# Point mutants of a nanobody against a ribosomal subunit interface protein

Target, a ribosomal subunit interface protein from Candidatus Kuenenbacteria: MLSINYTYKNISERDKKFLQDYCLKKLDRFKVLMKRFREEECRLEVKAEAFATKAAYKVELIIHLPGNILMAKEDDHTIIEATDLAVDKLIIQLRKLISKNQ

Starting nanobody: QLQLVESGGGLVQAGGSMRLSCAASGTFDIDGMGWHRQAPGKQRELVARVYNIFTIYDDSVKGRFTISRDNTKNTVYLQMNSLKVEDTAVYYCAAFRLADRHYGGGRDYWGQGTQVTVSS

The predicted pose of the binder on its target:
Amino acid sequence: MLSINYTYKNISERDKKFLQDYCLKKLDRFKVLMKRFREEECRLEVKAEAFATKAAYKVELIIHLPGNILMAKEDDHTIIEATDLAVDKLIIQLRKLISKNQ
Amino acid sequence: QLQLVESGGGLVQAGGSMRLSCAASGTFDIDGMGWHRQAPGKQRELVARVYNIFTIYDDSVKGRFTISRDNTKNTVYLQMNSLKVEDTAVYYCAAFRLADRHYGGGRDYWGQGTQVTVSS
Repeated sequence: MLSINYTYKNISERDKKFLQDYCLKKLDRFKVLMKRFREEECRLEVKAEAFATKAAYKVELIIHLPGNILMAKEDDHTIIEATDLAVDKLIIQLRKLISKNQ
Repeated sequence: QLQLVESGGGLVQAGGSMRLSCAASGTFDIDGMGWHRQAPGKQRELVARVYNIFTIYDDSVKGRFTISRDNTKNTVYLQMNSLKVEDTAVYYCAAFRLADRHYGGGRDYWGQGTQVTVSS
């Protein structure tokens, strides 16, 4: 099983639960791609921060793989869109890594 | 209707081990399962959850507790090792449906709970 660790800054408890659930749902696309790794040797960090001065959110995803670390970071005025963009960006990087190692 | 049946709780000495089981039955669309706990006078808190290929652990149990799932039986397990007195709580099996863009927040479903008591 691949472990996930969440880190929050300036995010309400209610929004933390929503983000965790939504982020997990968006990560469904990892299932097939991660078959190429020992999942117990991998971990995912999810970092979310709200910026009151910008009315914006930052979502950062960091996946630690054997021999590689991939990272995606996106900002948006909604936490939903920031999450969508970060996941898409991470998936692209993961696919590129898998293609190089074929 | 979704039903969650916990088993495996009881009394154990500090440093000991215990395994909890939870079987889900009924016709509900659930995404994953997990365990929460509630100590006396405290709020219910996440212990561990499993969804797809992913696991999440509370920091207080990492390295000591292991969540696992039997996909053929809709059953989740919690292996608890190196138990401490502070692990004493009612442990609740949970099933959950995750939030998404179209539905807003997710939903949690709960078992009746099983007592775990760790004595020194």

The site comprised the target's N-terminal strand and neighbouring helical surface. The binder's CDR2 paired with that strand and packed against hydrophobic residues beside it, while CDR3 lay near target Asp21, Tyr22 and Lys25. Numbering is sequential along each chain and follows no antibody scheme.

All structures and binding outcomes were predictions, with no experimental measurements behind them. Each mutation was made in the baseline, the best binder up to that point.

## 1. Position 56

Tryptophan was put in place of Ile56, which rested against target Ile4, Tyr6 and Leu24. Bearing this substitution, the binder was predicted to bind far less strongly. No reliable complex emerged, possibly because the indole was too bulky to fit between strand and helix.

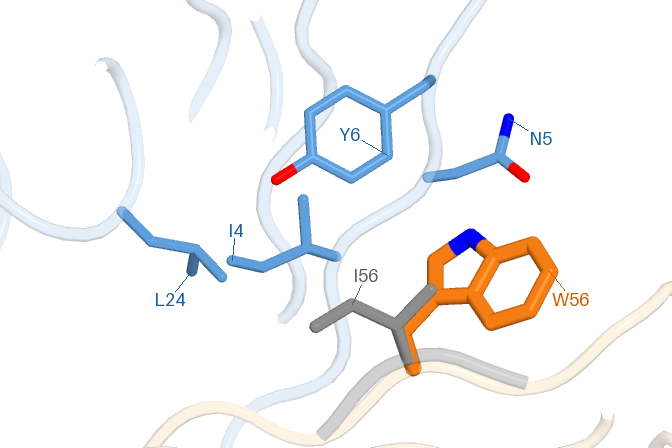
Tryptophan (orange) in place of Ile56 (gray), overlaid on the earlier pose, with target Ile4, Tyr6 and Leu24 (blue). Here and below, any dashes link polar atoms that lie close in one sampled model; only those that persist from model to model count as bonds in the text.

## 2. Position 98

Histidine replaced Leu98, which contacted target Asp21, Leu24 and Lys25. The predicted effect was a far looser hold. The binder could not be placed with confidence; a flat, polar ring may have matched this helical patch poorly.

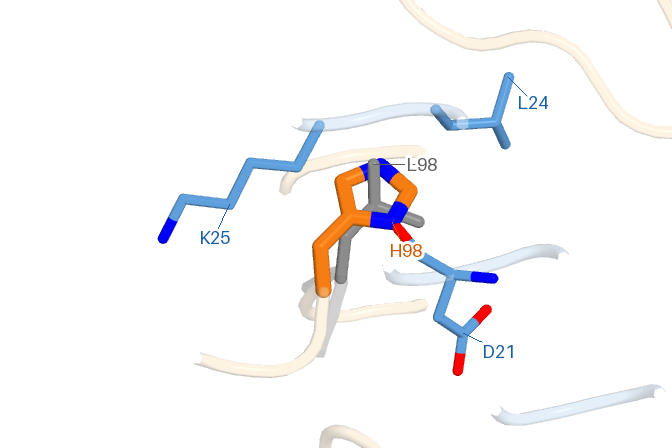
Histidine in place of Leu98, with target Asp21, Leu24 and Lys25.

## 3. Position 55

Valine replaced Thr55, which touched target Met1 and formed backbone hydrogen bonds with Leu2 and Ile4. The mutant looked like an improvement in prediction and became the baseline. Valine kept those contacts and added target Ser3. Exchanging a hydroxyl for a methyl probably improved packing while preserving the β-branched shape that suits strands.

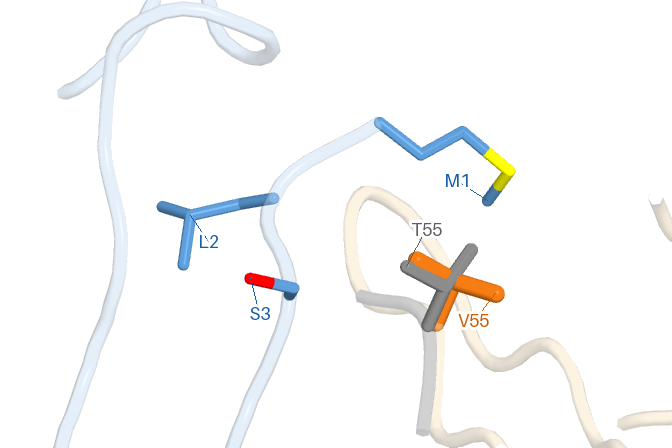
Valine in place of Thr55, with target Met1, Leu2 and Ser3.

## 4. Position 102

Proline replaced His102, which had no consistent target contact. In the model, this variant engaged the target less strongly than the baseline did. Proline only grazed target Lys25, perhaps constraining the loop without useful packing in return.

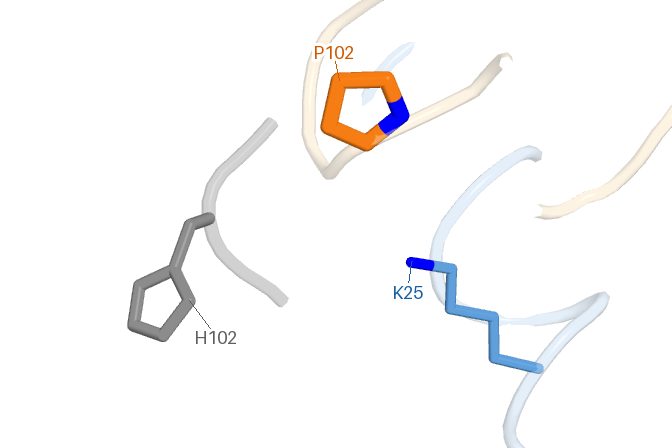
Proline in place of His102, with target Lys25 and the earlier binder overlaid on the new pose.

## 5. Position 54

Tryptophan replaced Phe54, which sat among target Leu2, Ile4, Leu24, Leu27 and Phe30. With this mutation, the binder was predicted to bind far less tightly. No dependable pose was obtained, suggesting that this hydrophobic pocket could not accommodate the larger ring.

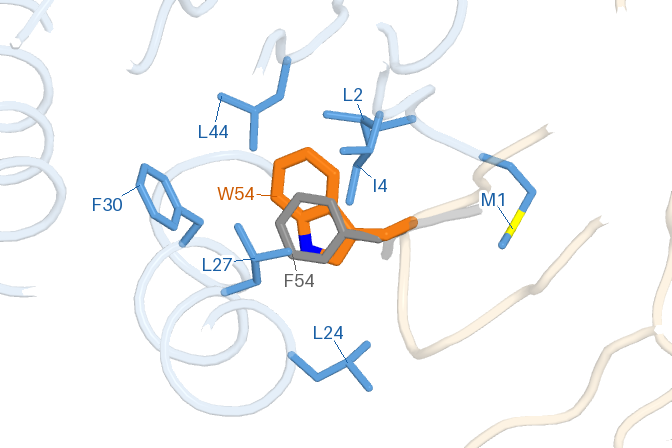
Tryptophan in place of Phe54, with target Leu2, Ile4, Leu24, Leu27 and Phe30.

## 6. Position 54

Leucine was put in place of Phe54, the occupant of that same pocket. Bearing leucine, the binder was expected to bind far less strongly. Its placement was uncertain. Since both larger and smaller hydrophobic residues fared poorly, the pocket probably required phenylalanine's particular shape.

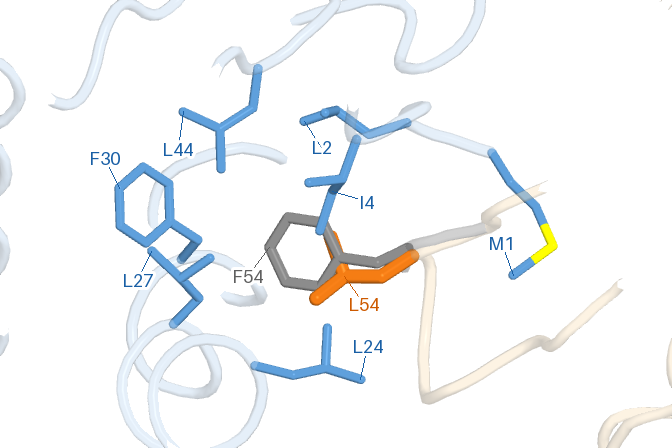
Leucine in place of Phe54, overlaid on the earlier pose, with target Leu2, Ile4, Leu27 and Phe30.

## 7. Position 51

Glutamine replaced Tyr51, which lay against target Leu24, Lys25 and Asp28 and hydrogen-bonded to the last. The computed hold became far looser. No well-defined complex resulted. Glutamine can donate hydrogen bonds but presumably could not reproduce the ring's reach and packing.

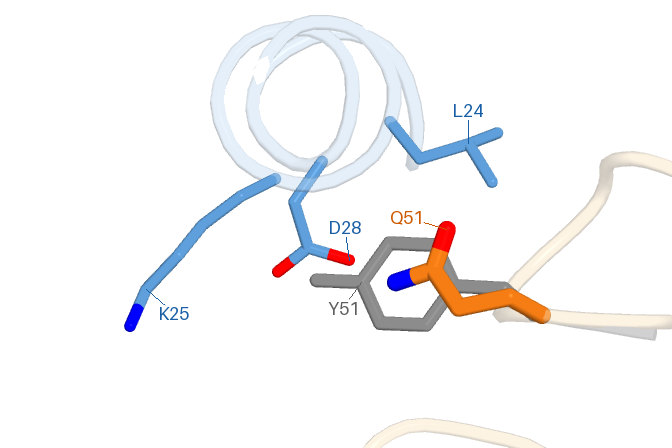
Glutamine in place of Tyr51, with target Leu24, Lys25 and Asp28.

## 8. Position 108

Threonine replaced Asp108, which formed a salt bridge with target Lys17. The mutant looked about even with the baseline in prediction and was not retained. Threonine made no lasting contact, so the bridge had apparently contributed little.

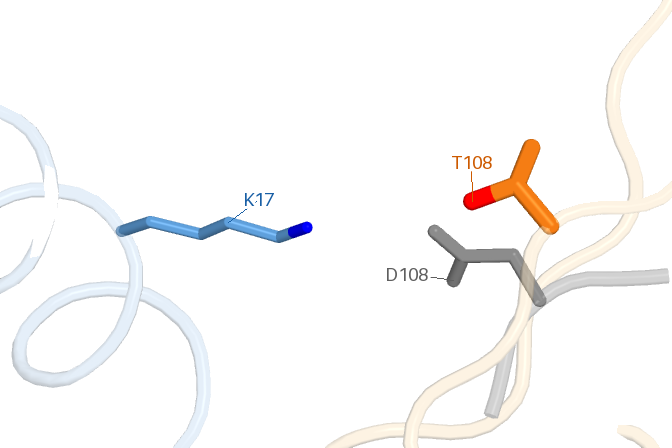
Threonine in place of Asp108, with target Lys17.

## 9. Position 98

Glutamine replaced Leu98, which contacted target Asp21, Leu24 and Lys25. This variant was predicted to engage the target less strongly than the baseline. Only the Lys25 contact remained, suggesting that the flexible, polar chain covered the patch less well.

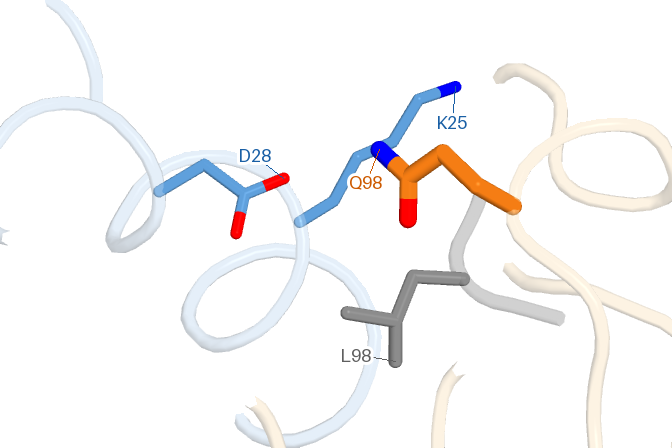
Glutamine in place of Leu98, with target Lys25 and Asp28 and the earlier binder overlaid on the new pose.

## 10. Position 52

Lysine replaced Asn52, which hydrogen-bonded to target Asp28 and touched Lys31. With lysine, the modelled binder appeared to bind about as tightly, and asparagine was kept. Lysine lay against Asp28 and formed a salt bridge with it, apparently an even exchange.

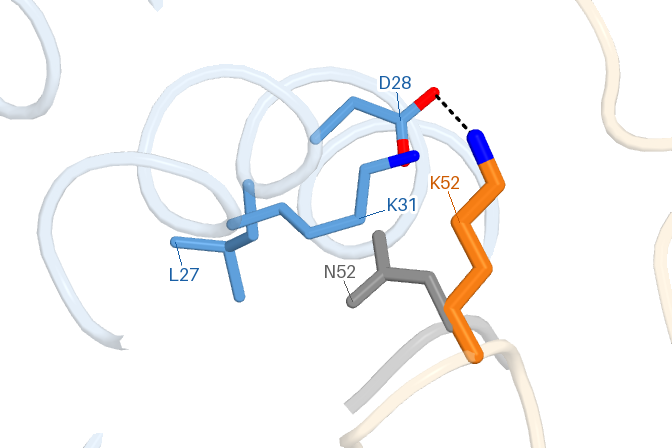
Lysine in place of Asn52, with target Leu27, Asp28 and Lys31.

## 11. Position 53

Methionine replaced Ile53, which paired with the backbone of target Leu2 and contacted Phe30, Lys31, Met34 and Glu39. Bearing methionine, the binder had essentially unchanged predicted strength, so the baseline stood. The backbone bond survived, packing shifted from Phe30 and Lys31 to Leu2, and binder Arg101 gained a hydrogen bond to target Tyr22. These changes may have cancelled.

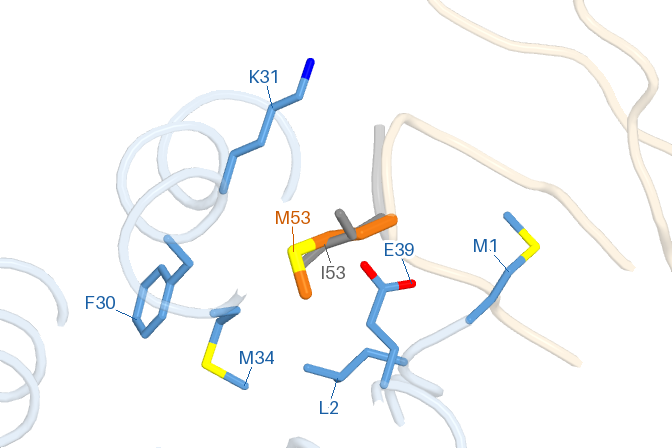
Methionine in place of Ile53, with target Leu2, Phe30, Lys31, Met34 and Glu39.

## 12. Position 98

Isoleucine replaced Leu98, which rested on target Asp21, Leu24 and Lys25. The predicted effect was a looser hold. Isoleucine touched the same residues, so the contacts did not explain the loss; its different branching may have fitted less well.

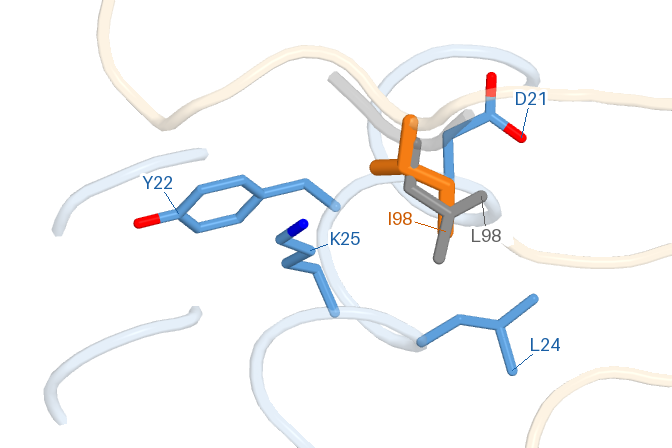
Isoleucine in place of Leu98, with target Asp21, Leu24 and Lys25.

## 13. Position 106

Serine replaced Gly106, which made no persistent target contact. In prediction, the mutant looked like a step forward, and it became the baseline, carrying Val55 as well. Serine hydrogen-bonded to target Lys17 and Asp21 and nestled against the latter. Its small hydroxyl probably anchored CDR3 to these charged residues.

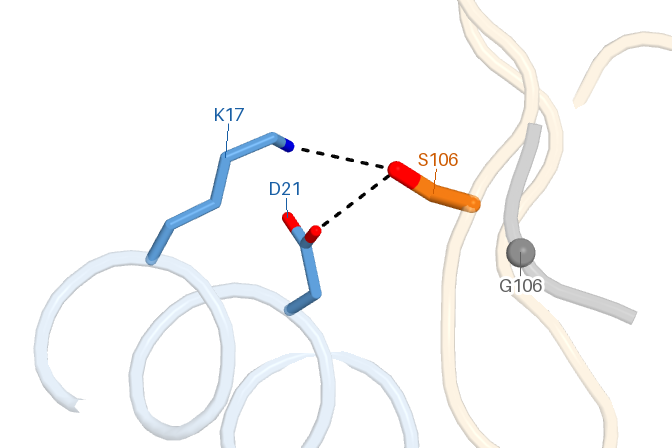
Serine in place of Gly106, with target Lys17 and Asp21.

## 14. Position 49

Phenylalanine replaced Arg49, the salt-bridge partner of target Asp21. As modelled, this variant engaged the target far less strongly than the baseline did. No trustworthy pose emerged, plausibly because a nonpolar ring could not compensate the aspartate's charge.

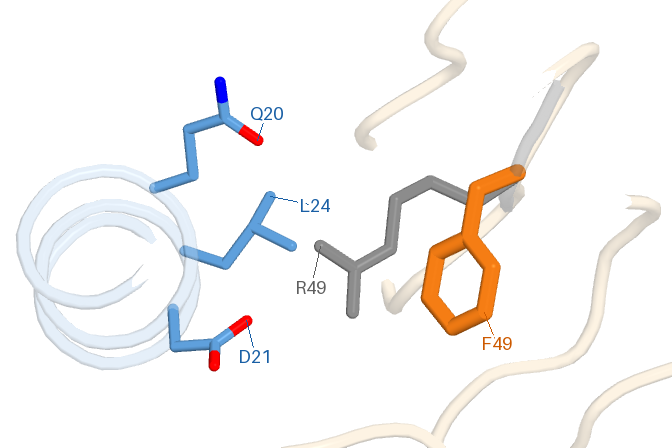
Phenylalanine in place of Arg49, overlaid on the earlier pose, with target Gln20, Asp21 and Leu24.

## 15. Position 101

Serine replaced Arg101, which in this baseline only brushed target Tyr22. With serine, the binder was predicted to bind about as tightly, and arginine stayed. Serine's contact was similarly marginal, suggesting that little depended on this side chain.

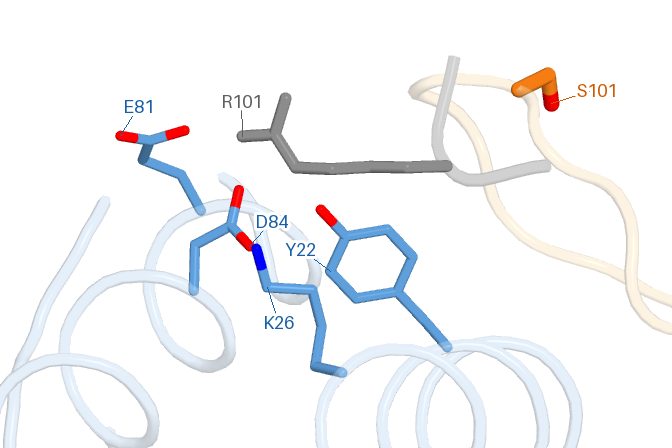
Serine in place of Arg101, with target Tyr22, Glu81 and Asp84.

## 16. Position 102

Proline was again put in place of His102, which still lacked a steady target contact. Bearing proline, the binder was now predicted to bind more strongly and became the baseline. Proline packed against target Tyr22 and Ile80, and binder Tyr103 gained contacts with target Phe18 and Ile80. Only Ser106 distinguished this mutant from mutant 4, so serine may have positioned the loop where a rigid proline could reach this hydrophobic patch.

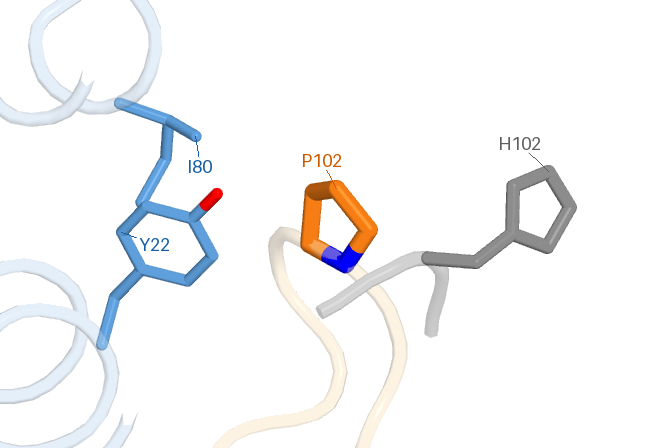
Proline in place of His102, with target Tyr22 and Ile80.

## 17. Position 100

Glutamine replaced Asp100, which formed a salt bridge with target Lys25. The computed hold on the target loosened. Neutral glutamine made no stable contact, suggesting that this charge pair mattered.

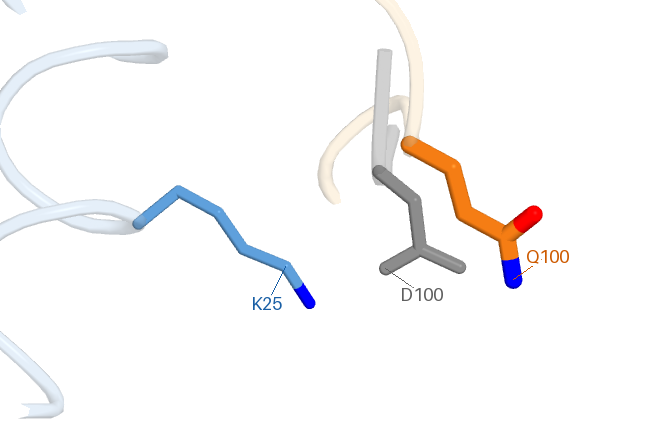
Glutamine in place of Asp100, with target Lys25.

## 18. Position 51

Tryptophan replaced Tyr51, which contacted target Leu24 and hydrogen-bonded to Asp28. In prediction, the mutant looked like a large step backward. Tryptophan touched target Ile4 and Leu24 but left Asp28. Binder Arg49 and Ile56 lost packing against target Leu24 and Ile4, respectively, and binder Ser106 lost its backbone hydrogen bond to target Asp21. The larger ring probably disturbed its neighbours.

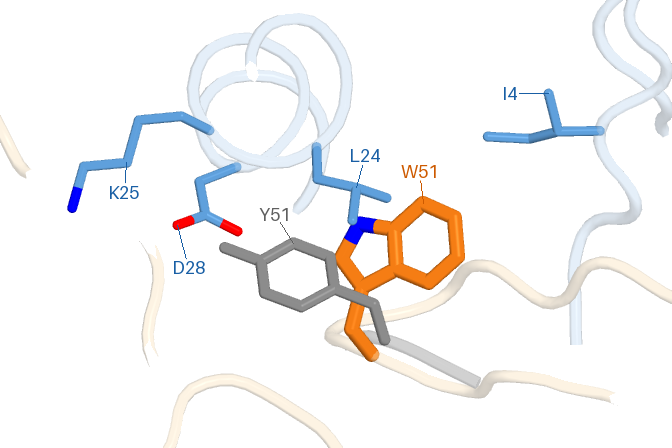
Tryptophan in place of Tyr51, with target Ile4, Leu24 and Asp28.

## 19. Position 28

Isoleucine replaced binder Phe28, a CDR1 residue without regular target contact. This variant was predicted to engage the target about as strongly as the baseline and was not retained. Isoleucine likewise found no partner, consistent with a position outside the interface.

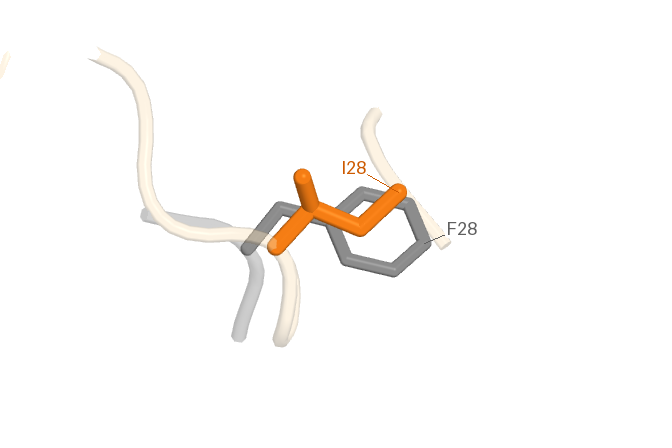
Isoleucine in place of Phe28, with no target residue near enough to draw.

## Final design and preferences of the target

The best design was mutant 16, which combined Val55, Pro102 and Ser106. It was predicted to bind far better than the starting nanobody, with a confidently modelled interface.

Final sequence: QLQLVESGGGLVQAGGSMRLSCAASGTFDIDGMGWHRQAPGKQRELVARVYNIFVIYDDSVKGRFTISRDNTKNTVYLQMNSLKVEDTAVYYCAAFRLADRPYGGSRDYWGQGTQVTVSS

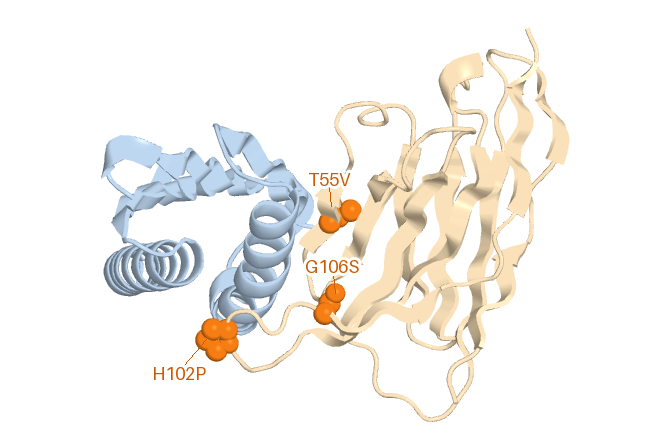
The final complex, with the target pale blue, the binder pale orange and side chains differing from the start as orange spheres.

The predictions favored a CDR2 that paired with the target's N-terminal strand through the backbone of binder positions 53 and 55, with valine preferred to threonine at 55. Binder Phe54 and Ile56 supplied closely fitted hydrophobic packing, while Tyr51 and Arg49 gave target Asp28 and Asp21 a hydrogen bond and a countercharge, respectively.

In CDR3, they favored leucine at 98, a negative charge at 100 facing target Lys25, and serine at 106 bonding to target Lys17 and Asp21. Proline at 102 helped only alongside that serine. Binder positions 28, 52, 53, 101 and 108 tolerated the one substitution tried at each.

The predictions disfavored tryptophan at 51, 54 or 56, smaller non-aromatic replacements at 51 or 54, and loss of charge at 49 or 100. They also disfavored every replacement tried for Leu98, even its isomer isoleucine.